# Substitutions in a minibinder against an NFACT RNA-binding domain-containing protein

The starting design was an 81-residue minibinder, modelled against the NFACT RNA-binding domain-containing protein of Candidatus Protochlamydia amoebophila.

Target sequence: MSSSKSCRTITKKQLPYREFLSSTNTKIWVGKNDKGNDWMTFALAKGSDWWLHTQDVPGSHIVIRTKKGQDPDEETLADAMQLALYNSKAKVRQEAEICMTQRKYLSRMGKNQLGKVQISKHRSVWIRFDLERYQAILKRQKLTNN

Starting binder sequence: MRLKSDLDAIVEVRANGDVEILRPESEDHRFSVKLVREGRHVYLQPTIDGRIYRVRLESAGPARYRLRYLPRVGILIVERL

Here is the predicted structure of the unmutated complex.
């Protein structure tokens, strides 16, 4: 009898993700923690959205809010890859292999394994850290929030 | 001054561990690829323009892969066909 209020009223601070814009104005979501990753990926993302995560290394889930389920454009992919790398344990190595797939190919690993996923189909993507690109993403976010 | 085009190749990992390039790609890139075994893991190891990459394979068996290198953004994409 008491739970509906908190679930229905979500402020920006209570969102399970941080939102960024790519250089081509596509929304990219970064999960805040294990619960946030799960909620963002399985409750909020659409089946045609793209999902990214570092391979074999702990990190945030990344969701690209693409229209019509198309592959992200080259610039959006590059921006999302920087966010994936920076928000993972792989950032100290300044390069990473990243798993990329559509949300519809993901399922939960299990009830006690929040943020862990099973993947039926994916692509492997390799990227190096690009400080200039990452700083541009952060600047773009500040302009849209202010 | 010229800008490099994308690399778009198809390679085949054979049962004996050899890797064959099935579809040639742009003349803009030096490109080779081999299979590397390390313990229980198997990696596809392309070398593109002098830089070495390693992509862990889910399966050790024969398969074909598409390799796309996007030089403008420095991204290598590997997809099992």
């Amino acid at each position: 009898m008491s739970s509906s209020k908190s679930c229905r009223t979500i402020t920006k601070k209570q969102l399970p993700y941080r939102e960024f814009l790519s250089s081509t104005n596509t929304k990219i979501w970064v999960g805040k923690n294990d619960k946030g990753n799960d909620w963002m990926t399985f409750a909020l993302a659409k089946g045609s959205d793209w999902w990214l995560h570092t391979q074999d290394v702990p990190g945030s889930h990344i969701v690209i809010r693409t229209k019509k389920g198309q592959d992200p454009d080259e610039e959006t992919l590059a921006d999302a890859m920087q966010l994936a790398l920076y928000n993972s344990k792989a950032k100290v190595r300044q390069e990473a292999e990243i798993c990329m797939t559509q949300r519809k190919y993901l399922s939960r690993m299990g009830k006690n394994q929040l943020g862990k996923v099973q993947i039926s189909k994916h692509r492997s993507v390799w990227i190096r850290f690009d400080l200039e690109r990452y700083q541009a993403i952060l600047k773009r976010q500040k302009l849209t929030n202010n | 001054m010229r800008l490099k085009s994308d690399l778009d190749a198809i390679v085949e990992v054979r049962a004996n561990g050899d890797v064959e390039i099935l579809r040639p790609e742009s003349e803009d890139h030096r490109f080779s690829v081999k299979l590397v075994r390390e313990g229980r893991h198997v990696y596809l190891q392309p070398t593109i323009d002098g830089r070495i990459y390693r992509v862990r394979l889910e399966s050790a068996g024969p398969a074909r892969y598409r390799l796309r290198y996007l030089p403008r953004v420095g991204i290598l994409i590997v997809e099992r066909l």

Binder strand 7 paired with a target strand, L76 and V78 forming backbone hydrogen bonds with target W126 and S124. Binder I75 lay against target L77, A78 and I127, while the preceding loop met the helix bearing target E74. On binder strand 5, Y53 rested on target W126. Salt bridges joined binder R51, R56, R72 and E79 to target E95, D56, E74 and R123, respectively.

Each variant was made from the best design so far, called the incumbent, and compared with it. All structures and outcomes were computed predictions, and none was confirmed by experiment.

## R51L

With R51L in place, the binder was predicted to bind less well than the incumbent, which was retained. Arginine had bridged to target E95 and lain against target R128 despite their like charges. Leucine found no stable partner, suggesting that this charged patch offered little to an aliphatic side chain.

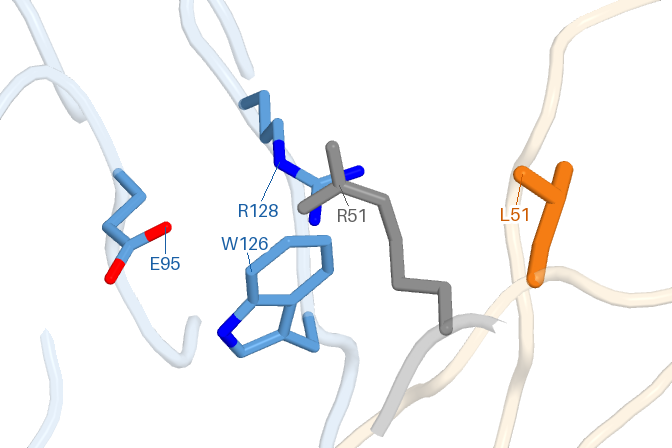
R51L beside target E95, W126 and R128, with the old side chain gray, the new one orange and target residues blue. In every panel, a dashed line is a polar contact in that particular model; a bond that most other predictions lack is treated as absent in the text.

## V73Y

V73Y tightened the predicted hold on the target and was carried forward. In the binder loop, valine had touched target E74 and A78. Tyrosine kept those contacts, reached target E75 and R133, and hydrogen-bonded to E75. A large ring with a polar tip probably suited this partly charged helical surface, although binder I75 lost contact with target L77.

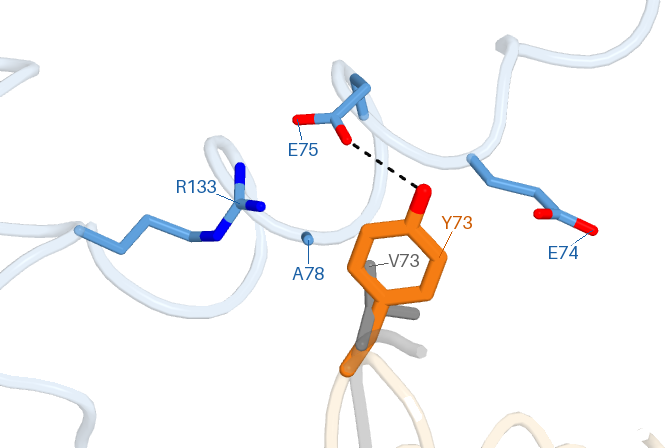
V73Y with target E74, E75, A78 and R133.

## R72F

Predicted affinity fell sharply after R72F, and the substitution was discarded. The loop arginine had formed a salt bridge with target E74, which phenylalanine cannot do. The variant could not be placed reliably, so the loss of that pairing remained only a plausible cause.

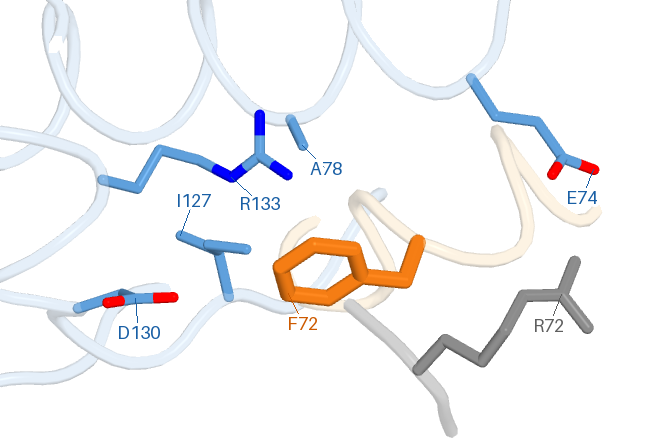
R72F laid onto the earlier pose, near target E74, A78, I127, D130 and R133.

## R51E+V78Y

The binder carrying R51E+V78Y fell far short of the incumbent in predicted binding. Glutamate reversed the charge facing target E95, and tyrosine added bulk where the binder backbone paired with target S124. No dependable complex emerged to distinguish these effects.

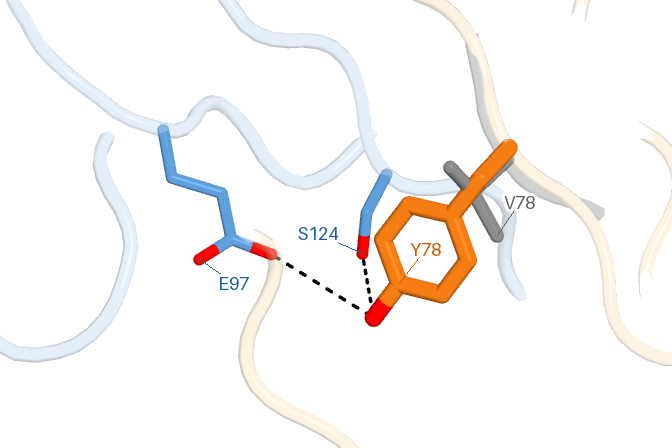
V78Y with target E97 and S124.

## R51E+Y73R+I75L

Computed against the incumbent, R51E+Y73R+I75L was strongly negative for binding. Besides reversing the charge at binder position 51, it removed the ring that had bonded to target E75 and reshaped the side chain on target A78 and I127. Losing the beneficial tyrosine probably contributed, but the binding mode was uncertain.

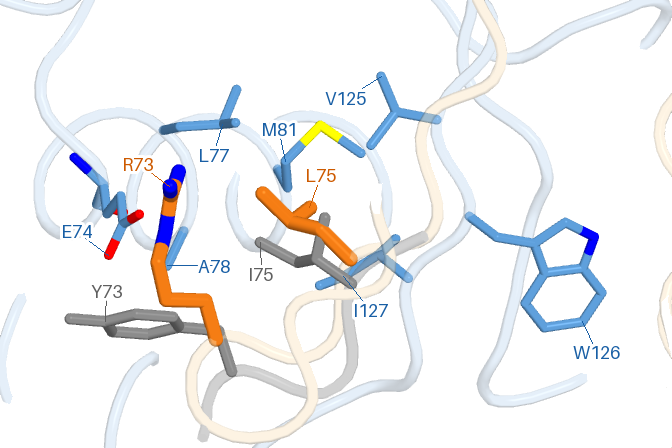
Y73R+I75L laid onto the earlier pose, near target E74, L77, A78, M81 and I127.

## Y73K+G74I+E79Q

With Y73K+G74I+E79Q in place, the binder was expected to bind far less well than the incumbent. It gave up both the tyrosine and the charge that paired with target R123. Isoleucine may also have crowded a site where glycine had only grazed target W126, I127 and R128, though there was no trustworthy placement to confirm this.

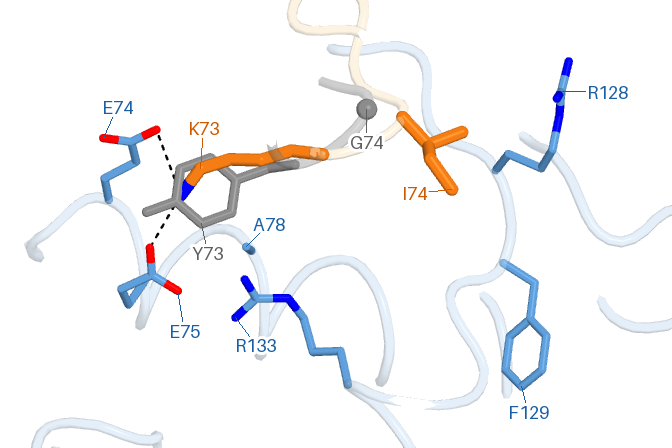
Y73K+G74I with target E74, E75, A78, R128, F129 and R133.

## H41R+I52A+Y53R+V78A

H41R+I52A+Y53R+V78A strengthened the modelled hold and became the incumbent. On binder strand 4, R41 formed a salt bridge with target D56, where histidine had made no lasting contact. Binder R53 still lay on target W126, despite the nearby positive charge of target R128. Binder A52 stayed out of the interface, and binder A78 preserved the backbone bond to target S124.

Elsewhere, binder V55 settled onto target S124 and V125, and binder R56 onto target E97. The new charge pair and closer seating of strand 5 may both have helped, but no substitution could be credited alone.

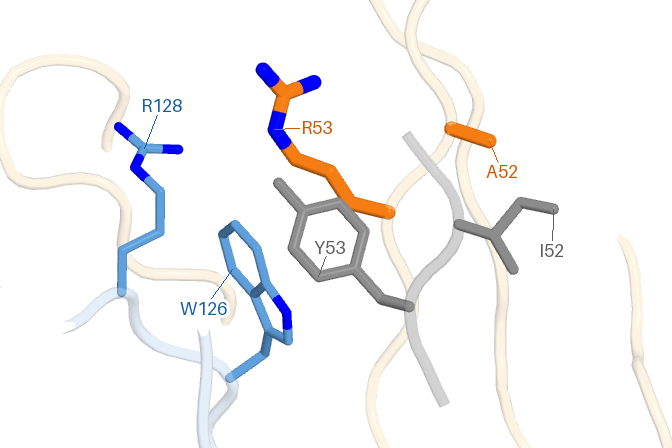
Y53R+I52A with target W126 and R128.

## R68V+A78T

Predicted affinity was greatly reduced after R68V+A78T, and the incumbent stood. Valine removed a like charge near target R123, and threonine kept the backbone bond to target S124, so the local contacts did not explain the decline. Binder V55 did lose target V125, and binder R56 lost its packing on target E97 and backbone bond to target S124, hinting at a loosened strand 5. Binder M1 meanwhile gained contacts with target W50, D71 and P72.

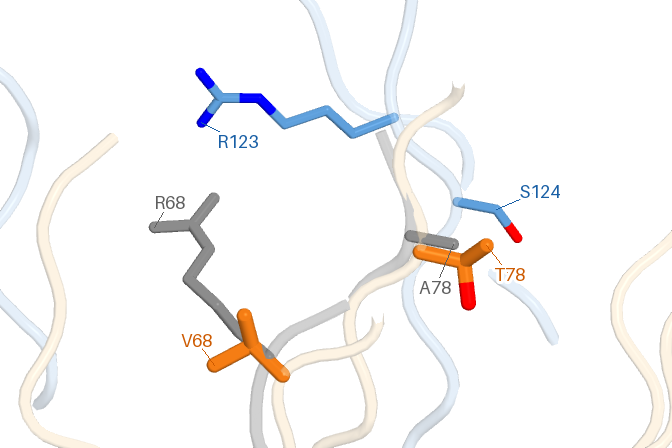
A78T+R68V with target R123 and S124.

## R54Y+E58L

The binder bearing R54Y+E58L underperformed the incumbent in modelled binding. Like their predecessors, tyrosine only brushed target W126 and leucine rested on target H122. The cost may have been indirect, since binder V55 and R56 lost their packing against target S124, V125 and E97.

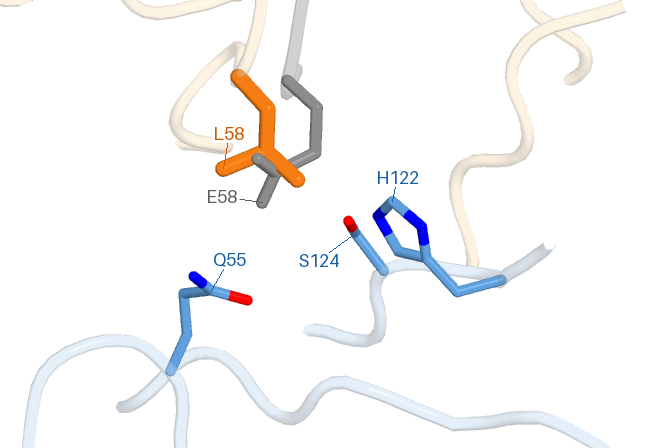
E58L with target Q55, H122 and S124.

## V55F+I75L

The computed outcome of V55F+I75L was positive for binding, and both substitutions were kept. On strand 5, phenylalanine retained target S124 and V125 and extended to target E97 and W126. On strand 7, leucine kept target M81 and I127 while exchanging target A78 for L77 and V125.

Fuller coverage of the target strand and of the nonpolar patch between strand and helix probably helped, though the substitutions were not separated. Binder M1 also reached target W50 and D71, while binder R56 and E58 shed contacts.

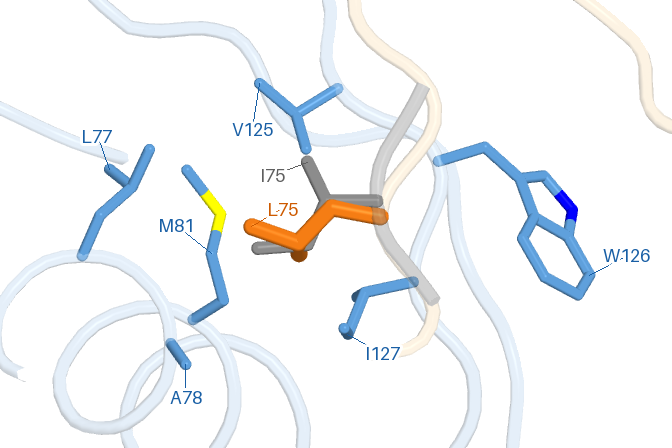
I75L with target L77, A78, M81, V125, W126 and I127.

## R51W+F55H+I77Y

With R51W+F55H+I77Y in place, predicted binding dropped far below that of the incumbent. Tryptophan lay on target W126 and R128 but forfeited the salt bridge to target E95, which passed to binder R53. Histidine hydrogen-bonded to target S124 but lost target E97 and V125, and tyrosine reached only target V125, as isoleucine had. Reduced nonpolar coverage at binder position 55 was one possible cause.

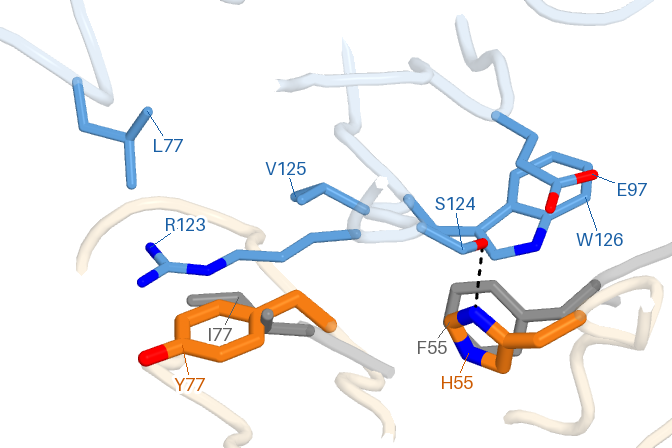
F55H+I77Y with target L77, E97, R123, S124, V125 and W126.

## K4R+R51H+R53D

K4R+R51H+R53D left the predicted hold much looser and was rejected. Binder K4 had made a backbone hydrogen bond to target E74. Histidine would be a weaker charge partner for target E95, and aspartate lacks the long side chain that binder R53 had laid on target W126. These explanations remained tentative because the variant had no well-defined position on the target.

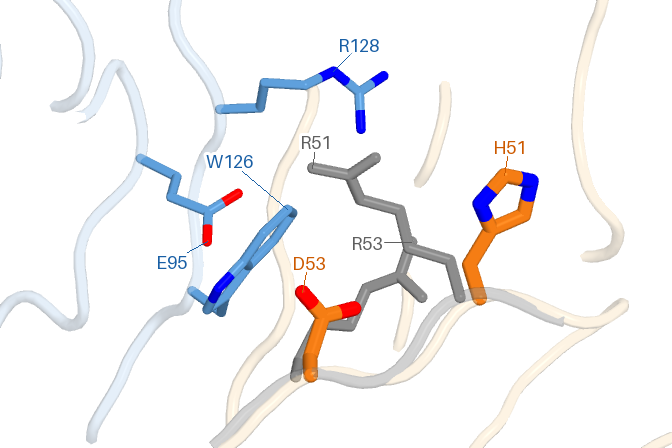
R53D+R51H laid onto the earlier pose, near target E95, W126 and R128.

## G74D+L75R

Computed affinity after G74D+L75R was far below that of the incumbent. Both residues formed salt bridges, aspartate with target R128 and arginine with target E74. However, binder position 75 lost target L77 and I127 and now held a charged side chain against target M81 and V125. The new charge pairs apparently could not repay the disturbed hydrophobic packing, the loss of glycine, or both.

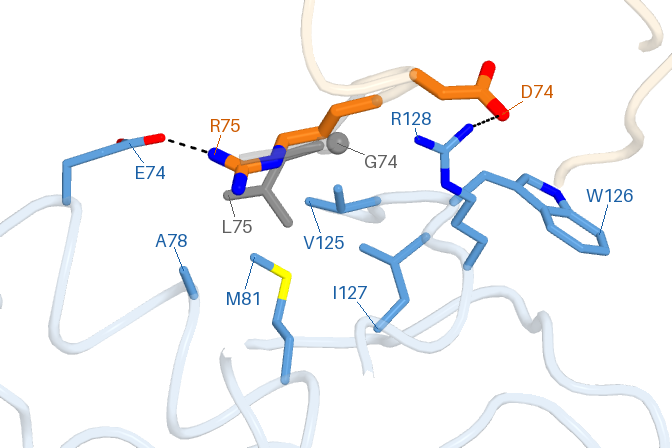
L75R+G74D with target E74, M81, V125, I127 and R128.

## R51E+F55V+Y73V+L75K

The binder carrying R51E+F55V+Y73V+L75K trailed the incumbent by a wide margin in predicted binding. It also sat differently: V55 met target Q118 and S120, V73 met target D56, V57 and P58, and K75 hydrogen-bonded to target H53, T54 and Q55. Binder E51 had no consistent partner. Removing the aromatic rings and the leucine together probably left too little to hold the earlier arrangement.

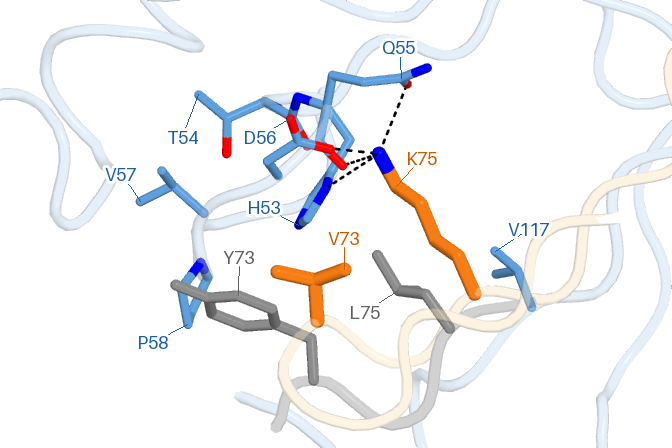
L75K+Y73V, with the old binder laid onto the new pose, near target H53, T54, Q55, D56, V57 and P58.

## R41H+R53F+F55V

Computed against the incumbent, R41H+R53F+F55V was negative for binding. Histidine gave up an already marginal contact with target D56, and phenylalanine lay on target W126 as arginine had. The clearest loss was at binder position 55, where valine merely skimmed target W126 and no longer covered E97, S124 or V125. That fitted a preference for the larger ring without isolating it.

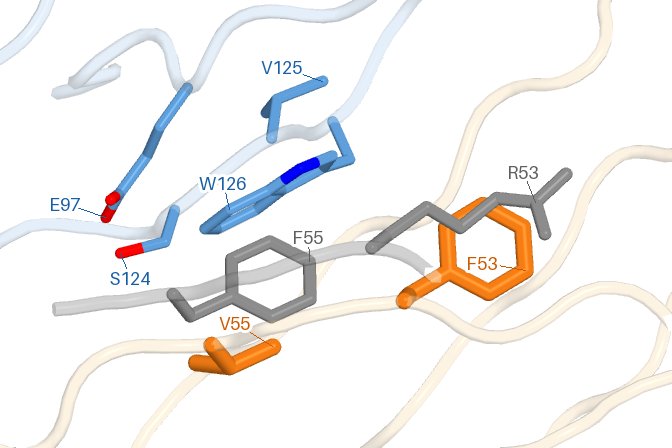
F55V+R53F with target E97, S124, V125 and W126.

## D6N+R51E+E58A

With D6N+R51E+E58A in place, the binder was predicted to outbind the incumbent and replaced it. Binder E51 abandoned target E95 for a salt bridge with target R128, turning a like-charge encounter into an attraction. Neither N6 nor A58 of the binder engaged the target, although each removed a negative charge. Binder L75 gained target A78, while binder M1 lost its contacts.

The new salt bridge was a plausible contributor, but was not tested alone. The earlier losses involving R51E may therefore have reflected its accompanying substitutions or a different background.

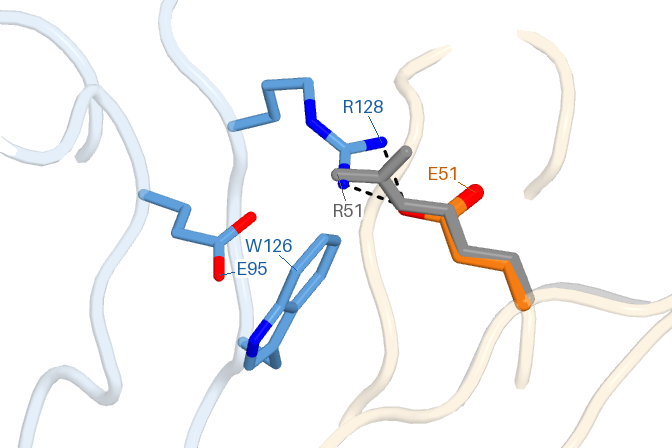
R51E with target E95, W126 and R128.

## E51Q+R54H+F55I+L75A

Predicted affinity declined steeply after E51Q+R54H+F55I+L75A, and the variant was dropped. Glutamine lost the salt bridge to target R128, while binder position 54 remained peripheral. Isoleucine only grazed target W126, and alanine scarcely reached target M81 and I127. Extensive loss of packing probably outweighed new bonds from binder R53 to target E95 and from binder G74 to the backbone of target R128.

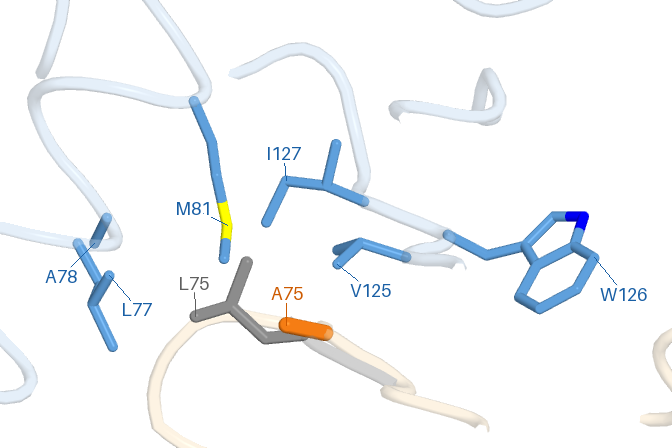
L75A with target L77, A78, M81, V125, W126 and I127.

## E51A+R54H+L70K+Y73D

The binder bearing E51A+R54H+L70K+Y73D fared far worse than the incumbent in modelled binding. Alanine could not pair with target R128, histidine replaced a marginal arginine, and lysine replaced the leucine resting on target E74. Aspartate put a negative charge where tyrosine had met target E74 and E75. Repulsion there was plausible, but no reliable complex was obtained.

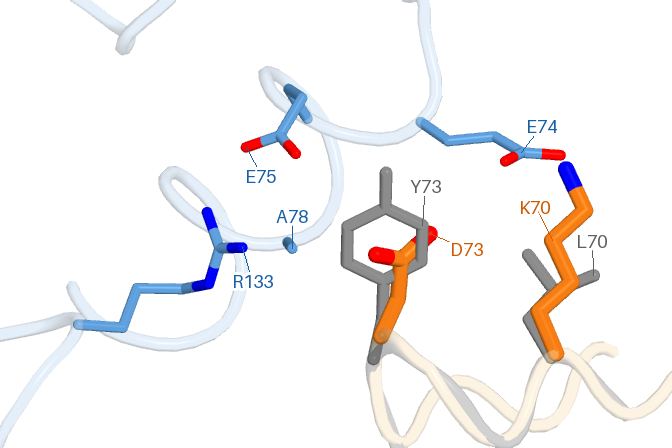
Y73D+L70K laid onto the earlier pose, near target E74, E75, A78 and R133.

## D6N+H41R+R51E+I52A+Y53R+V55F+E58A+V73Y+I75L+V78A

The best design overall carried these accumulated substitutions. It was predicted to bind far better than the starting design, and its interface was modelled with confidence.

Final binder sequence: MRLKSNLDAIVEVRANGDVEILRPESEDHRFSVKLVREGRRVYLQPTIDGEARRFRLASAGPARYRLRYLPRYGLLIAERL

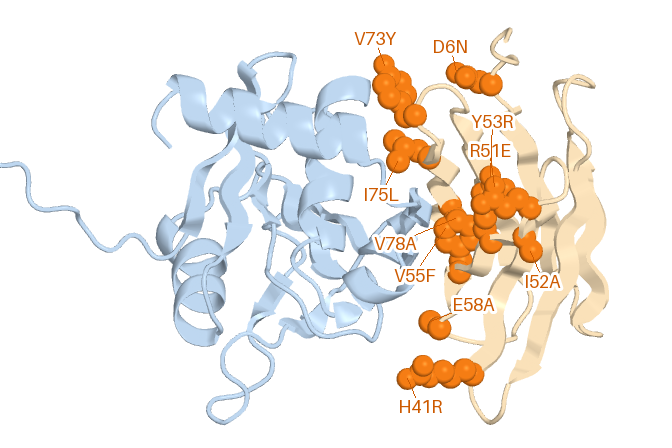
The final complex, with the target pale blue, the binder pale orange and side chains differing from the start as orange spheres.

The predictions favored a binder that paired its backbone at positions 76 and 78 with target W126 and S124, and packed closely around that pairing. Leucine at binder position 75 suited the hydrophobic patch of target L77, A78, M81, V125 and I127. Phenylalanine at 55 covered the target strands, and tyrosine at 73, the only gain isolated by a single substitution, added packing and a hydrogen bond on the target helices.

Around this core, the favored design offered complementary charges: binder E51 to target R128, R56 to target D56, and E79 to target R123. Arginine was also strongly preferred to phenylalanine at binder position 72, although its salt bridge was not among the final contacts.

The predictions disfavored variants that put a charged or very small residue at binder position 75, replaced F55 or Y73, enlarged G74, put tyrosine or threonine at 78, or left position 51 uncharged. Most of these warnings came from combined substitutions. Overall, added salt bridges accompanied better predicted binding when the core packing was preserved, and did not rescue variants that had lost it.